# Side-chain swaps in a nanobody against a YdhG-like protein

The target was a YdhG-like domain-containing protein from Gammaproteobacteria.

Target sequence: MQSDIENKFDAYPADARQRLYEIRRLIFEMADELKLGVITEELKWGEASYCSKIGSPIRLDWKEKHPNQVSLFVHCQTQLMETYKELYADRLAFVGKREIQLPLSAPMPLTELRSCIAMALQYHQLKHLPLLGA

Starting nanobody, numbered sequentially along the chain: QVQLVESGGGLVQPGGSLRLSCAASGFDFSRYGMNWYRQVPGQGLEWVTSITHGGNPHYADSVKGRFTVSRDNPKSTVSLQMNSLKPEDTGVYYCMAVVYSPGLTFHWGQGTQVTVSS

Backbone model:
């Protein structure tokens, strides 16, 4: 039986769907490498949401309005986006306080994305540090 | 391999000063923030100060105005100038770095003892 998230992603165009599953796989790989235990995967407000016990949620989606990209979202009231911008403004594209834009035409920026995911998944261990230790 | 080595601890009278140093190696020092923590007797580990990669310092309320953190990127060192020391500043002081690439790892020094006693 497919989950609600699988049903949602499988309805998207093939290239967006493939990229979203690649990022999902990366989130679970990072959680395993960092020994963070179970990742809660659920649909929240129409977006796929991923969270560890000690982290802040990561959300993934594709929007028809912007068909040539997928997005990774973080909680706007955390230090996450501020830190990402400080580290990766010349490497990643950002919108507002919660969105990383990931163009489908570009290779996935694995080095930067792994760090961003790790910070979100361990957010509560880092949140007392300015720029999450950057 | 990342290494952090603290030095400069010692015994000092209340009102005195000490300067701690942390020598860092094994990563691109200039790209990362550096942090000082302390283990106070009878208490847990306490954040004291941080300095970002860009040199912007941040302090716990208990040390503001008395402690100054600085970094020397060419020498890969972070320093903590501690003035107007109080008995409650007594503890083991640790240098810490969070290194991003890839993933995220925490690195701690061995600690240096600071004792403030008359």
């Amino acid at each position: 039986m497919q989950s609600d998230i699988e049903n949602k992603f499988d309805a998207y165009p093939a290239d967006a769907r493939q990229r979203l599953y690649e990022i999902r796989r990366l989130i679970f790989e990072m959680a395993d490498e960092l020994k963070l235990g179970v990742i809660t995967e659920e649909l929240k407000w129409g977006e796929a949401s991923y969270c560890s016990k000690i982290g802040s949620p990561i959300r993934l989606d594709w929007k028809e309005k912007h068909p040539n990209q997928v997005s990774l979202f973080v909680h706007c009231q955390t230090q996450l986006m501020e830190t990402y911008k400080e580290l990766y403004a010349d490497r990643l594209a950002f919108v507002g306080k919660r969105e990383i834009q990931l163009p489908l035409s570009a290779p996935m920026p694995l080095t930067e994305l792994r760090s961003c995911i790790a910070m979100a998944l361990q957010y509560h261990q880092l949140k007392h540090l300015p720029l999450l230790g950057a | 391999q990342v290494q952090l080595v603290e030095s400069g601890g010692g015994l000092v009278q209340p009102g005195g000063s000490l300067r701690l140093s942390c020598a860092a190696s094994g990563f691109d020092f200039s790209r990362y923030g550096m942090n000082w923590y302390r283990q106070v007797p009878g208490q847990g580990l306490e954040w004291v100060t941080s300095i970002t990669h860009g040199g912007n310092p941040h302090y716990a309320d208990s040390v503001k105005g008395r402690f100054t953190v600085s970094r020397d990127n060419p020498k890969s060192t972070v320093s903590l100038q501690m003035n107007s020391l109080k008995p409650e500043d007594t503890g083991v002081y640790y240098c810490m770095a969070v290194v991003y690439s890839p993933g995220l790892t925490f690195h701690w020094g061995q600690g240096t003892q600071v004792t403030v006693s008359s």

All structures here were computed, and each binding change reflects a prediction of the variant's interface rather than a measurement.

## G33→F and L104→W

Binder G33 in CDR1 made backbone hydrogen bonds with target G133 and A134, while L104 in CDR3 lay against target A118, M119 and L126. Swapping both for aromatics was computed to be strongly unfavorable. No reliable pose emerged, and either large ring could have been responsible.

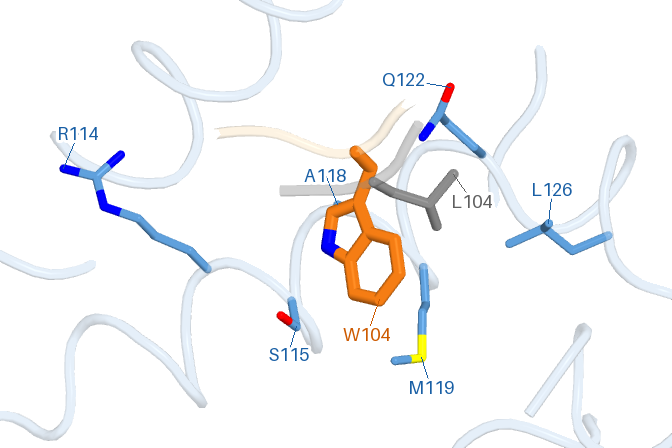
L104→W overlaid on the earlier pose near target A118, M119 and L126, with the old side chain gray, the new one orange and target residues blue. Only one of the repeated predictions is pictured each time, with dashes for its possible hydrogen bonds; the text follows the consensus of the predictions, so the two can differ.

## S50→W

Binder S50 in CDR2 rested on target P130. With tryptophan there, predicted affinity was far lower. The complex could not be modelled with confidence, suggesting too little room for an indole beside the target's C-terminal loop.

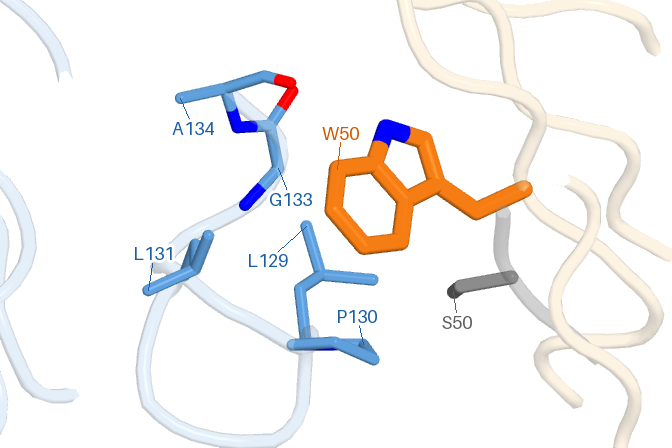
S50→W near target P130, L131 and G133.

## S50→I and P102→I

Binder S50 touched target P130, whereas P102 in CDR3 had no consistent partner. Computed binding went down sharply. I50 met target G133 and A134, I102 found no steady contact, and the pose moved, breaking binder G33's backbone bonds and the bond from binder Y37 to target H128. Isoleucine's branching at 50 may have fitted poorly, or CDR3 may have needed its proline.

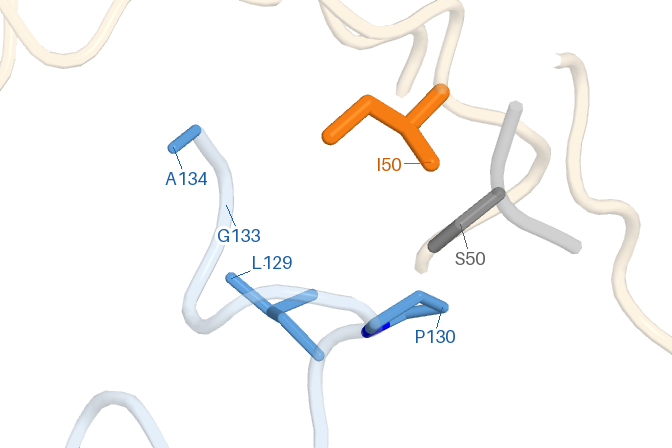
S50→I near target P130, G133 and A134.

## S50→L and S101→Y

Besides binder S50 on target P130, this design changed S101 in CDR3, which only grazed target T111 and S115. The pair was predicted to be helpful, and the design replaced the starting nanobody as the current lead.

L50 packed against target P130 and L131. Y101 reached target M30, E33, L34 and R114 and hydrogen-bonded to E33. In a shifted pose, the binder let go of target H128, while binder N35 gained a bond to the backbone of target G133. Tyrosine plausibly suited this helical patch by offering a ring to nonpolar surfaces and a hydroxyl to the glutamate, though the two swaps shared the result.

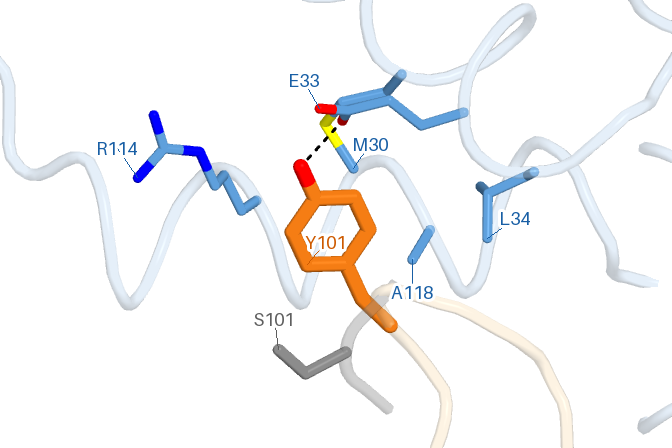
S101→Y near target M30, E33, L34 and R114, with the old binder overlaid on the new pose.

## R31→I and T52→V

Binder R31 in CDR1 sat near the similarly charged target R91, and T52 in CDR2 leaned on target E86. Predicted affinity was higher, so both swaps joined the current lead. I31 had no lasting contact, while V52 touched target E86 and L87. Relief of charge repulsion, a better nonpolar match to L87, or both could explain the gain.

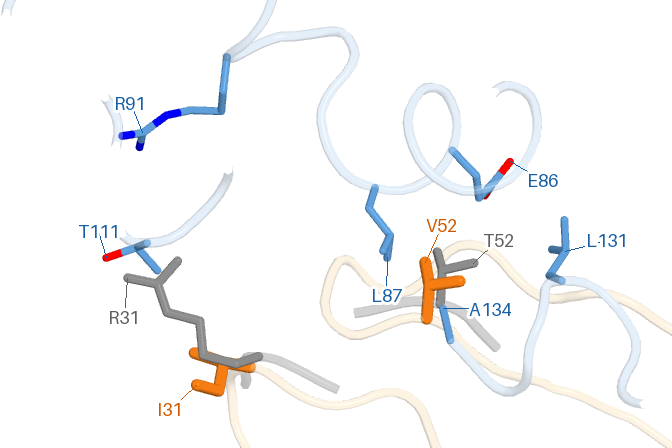
R31→I and T52→V near target E86, L87 and R91.

## G33→T and Y101→F

Binder G33 now just brushed target A134, and Y101 occupied the helical patch, bonded to target E33. These swaps were predicted to be very harmful. T33 packed and hydrogen-bonded against target A134, but binder N35 lost its bond to target G133. F101 touched target M30, R114 and A118, losing E33 and L34. Crowding at 33 and the missing hydroxyl were both plausible causes.

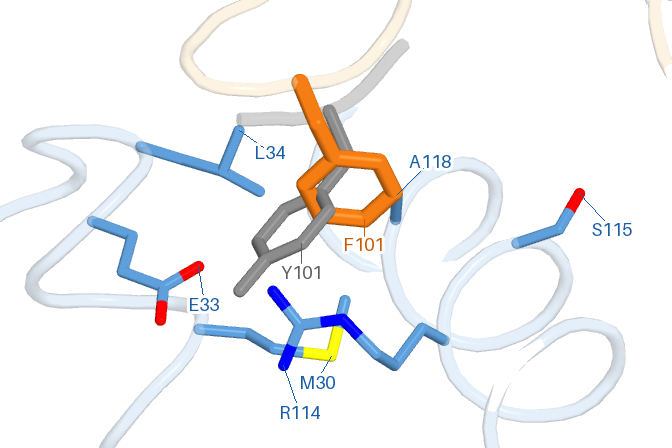
Y101→F near target M30, E33, R114 and A118.

## V98→N and Y101→F

Binder V98 in CDR3 lay against target G133, and Y101 held its bond to target E33. Computed binding fell steeply, and no dependable pose remained. Burying a polar amide at 98 may have added to the cost of removing the hydroxyl.

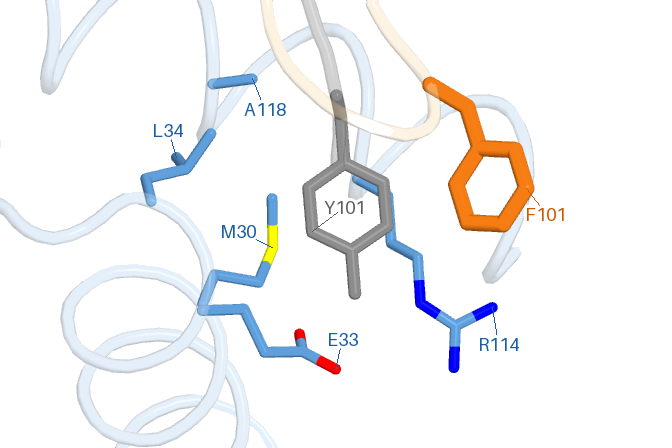
Y101→F overlaid on the earlier pose near target M30, E33 and L34.

## H53→L and Y101→F

Binder H53 in CDR2 made only glancing contact with target L87, while Y101 spanned target M30, E33, L34 and R114. The combination was computed to be unfavorable. L53 packed on target L87, but F101 again lost target E33 and L34, and binder N35 and V98 lost target G133. The recurring pattern suggested that the hydroxyl mattered, although Y101→F was never tested alone.

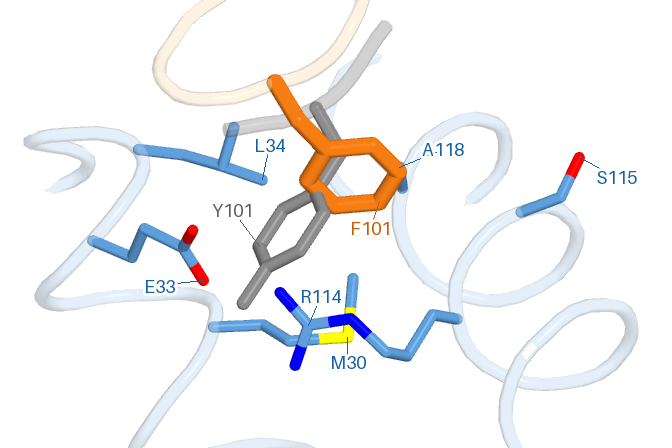
Y101→F near target M30, E33, L34 and A118.

## Y32→L

Binder Y32 in CDR1 had no stable contact with the target. Computed binding went up with leucine, and this design became the current lead. L32 had no stable partner either, so the contacts did not explain the gain.

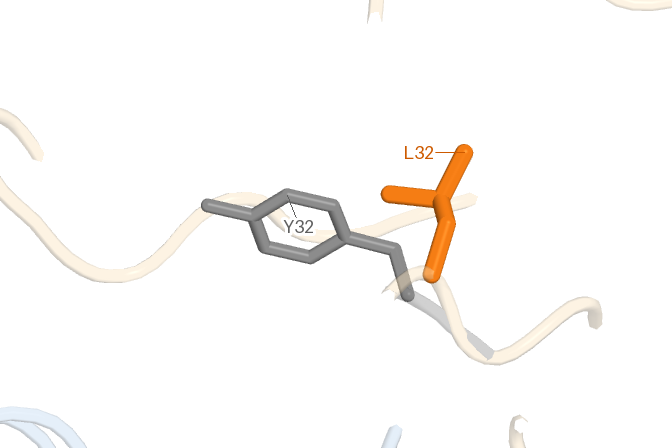
Y32→L, with no target residue near enough to be drawn.

## N56→S

Binder N56 in CDR2 hydrogen-bonded to target E86. Serine was predicted to be harmless, with about the same result, and the current lead kept N56. S56 also bonded to target E86, suggesting that either small donor could serve the carboxylate.

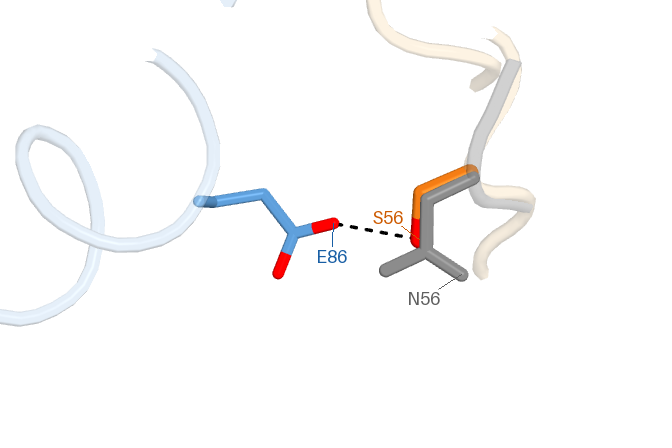
N56→S beside target E86.

## V98→F

Binder V98 sat against target G133. Phenylalanine was computed to be highly unfavorable, leaving no trustworthy pose. The ring was probably too large for a spot so close to the target's backbone.

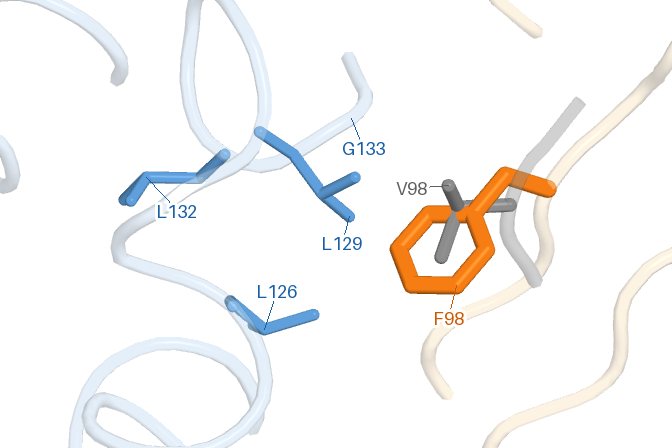
V98→F near target L126, L129, L132 and G133.

## Y101→W and P102→K

Binder Y101 covered the helical patch and bonded to target E33, while P102 skimmed target E33 and L34. Predicted affinity was lower. W101 only grazed target L34 and A118, and K102 made no salt bridge to target E33. Neighboring binder Y100 traded its bonds to the backbone of target L132 and A134 for contacts with target S115 and A118. A poorly fitting indole or the loss of proline's rigidity may have rearranged CDR3.

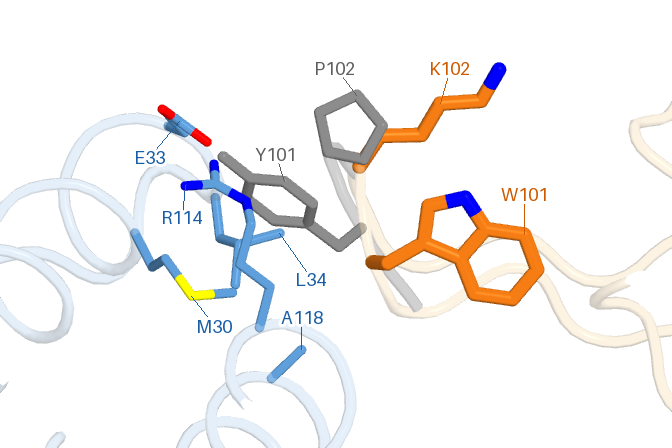
Y101→W and P102→K near target E33, L34 and A118.

## G33→A

Binder G33 lightly touched target G133 and A134. Adding a methyl group was predicted to be harmful. A33 packed on target A134 and binder L50 gained target P130, but binder F106 lost target L126. Even a small side chain apparently disturbed the fit around the target's tail, consistent with the larger predicted losses in designs carrying T33 or F33.

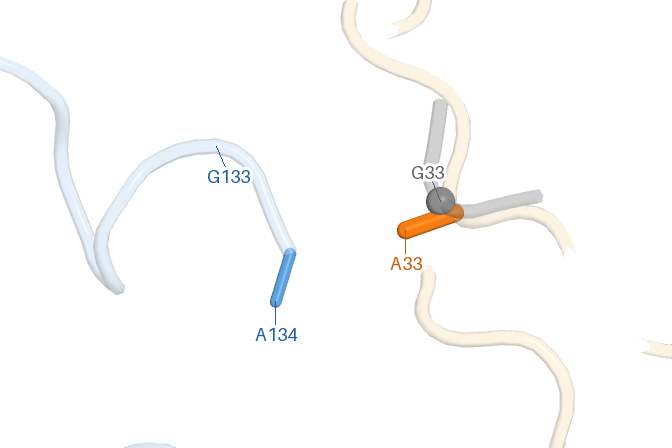
G33→A beside target G133 and A134.

## Y100→N and F106→K

In the binder's CDR3, Y100 packed on target M119 and L126, bonded through its backbone to target Q122, and bonded to the backbone of target L132 and A134. F106 rested on target L126 and L129. Computed binding dropped greatly, with no credible pose. Asparagine and lysine were probably poor covers for this hydrophobic surface, though their separate costs were unknown.

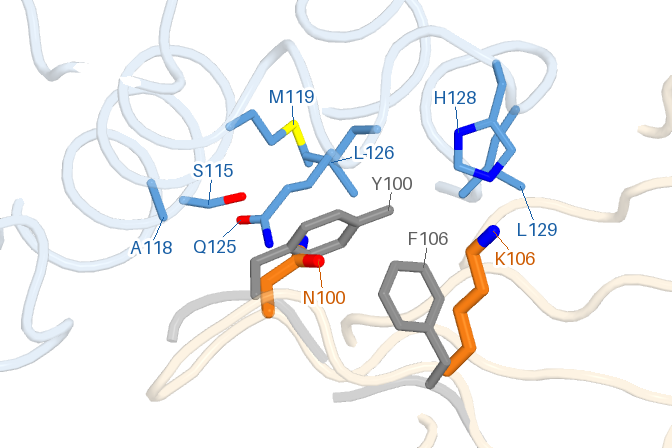
Y100→N and F106→K overlaid on the earlier pose near target M119, L126 and L129.

## V52→Y and H53→S

Binder V52 faintly touched target E86, L87 and A134, and H53 skimmed target L87 and Y88. Predicted affinity was much lower. Y52 packed on target E86, L87, L131 and A134, and S53 bonded to the backbone of target L87. However, binder H58 lost its bond to target E86, and binder F106 lost target L126. The new local contacts may have come at the expense of the wider fit.

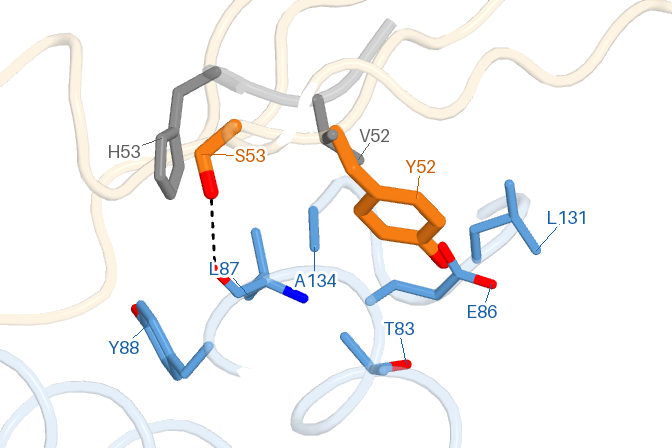
V52→Y and H53→S near target E86, L87, L131 and A134.

## L50→S and N56→S

Binder L50 lay against target L131 and A134, and N56 bonded to target E86. The double swap was predicted to be severely harmful. S50 touched target P130, and S56 had no steady partner. The pose shifted, restoring starting contacts such as binder Y37 to target H128, while binder N35 and H58 lost their bonds to target G133 and E86. Because N56→S alone had been neutral, losing the leucine was the likely cause. L50 appeared to hold the newer pose in place.

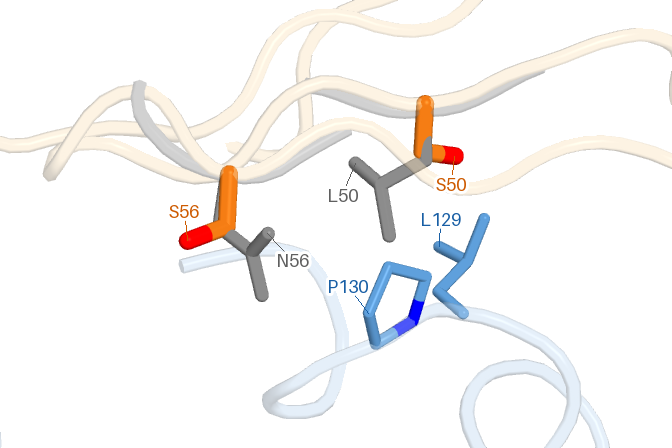
L50→S near target L129 and P130, with the old binder overlaid on the new pose.

## What the predictions favor

The best design carried R31→I, Y32→L, S50→L, T52→V and S101→Y. Its interface was modelled with confidence, and its predicted affinity was far higher than the starting nanobody's.

Final sequence: QVQLVESGGGLVQPGGSLRLSCAASGFDFSILGMNWYRQVPGQGLEWVTLIVHGGNPHYADSVKGRFTVSRDNPKSTVSLQMNSLKPEDTGVYYCMAVVYYPGLTFHWGQGTQVTVSS

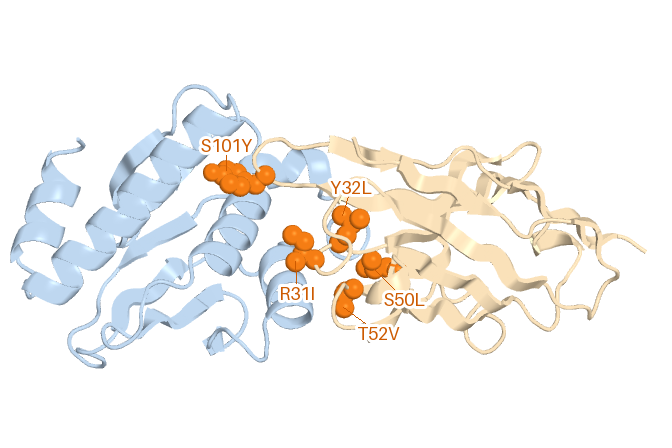
The final complex, with the target pale blue, the binder pale orange and side chains differing from the start as orange spheres.

The predictions favored a close fit around the target's C-terminal loop. Binder W47, L50 and V98 supplied nonpolar packing against target P130, L131, G133 and A134, while binder N35 and Y100 hydrogen-bonded to the loop's backbone. Leucine was the preferred residue tried at binder position 50, valine at 98 and glycine at 33.

On the target's helices, the favored design covered M119 and L126 with the hydrophobic binder residues Y100, L104 and F106. Binder Y101 combined ring packing on target M30, L34 and R114 with a bond to target E33. Target E86 was met by hydrogen-bond donors at binder 56 and 58, with asparagine or serine sufficing at 56. Uncharged I31 and compact V52 were favored as a pair, and L32 for reasons the contacts did not reveal.

The predictions argued against any side chain at binder 33 and bulky rings at 50 or 98. With less certainty, since these swaps came in pairs, they also disfavored a large ring at 52, polar replacements at 98, 100 and 106, and giving up Y101 or P102.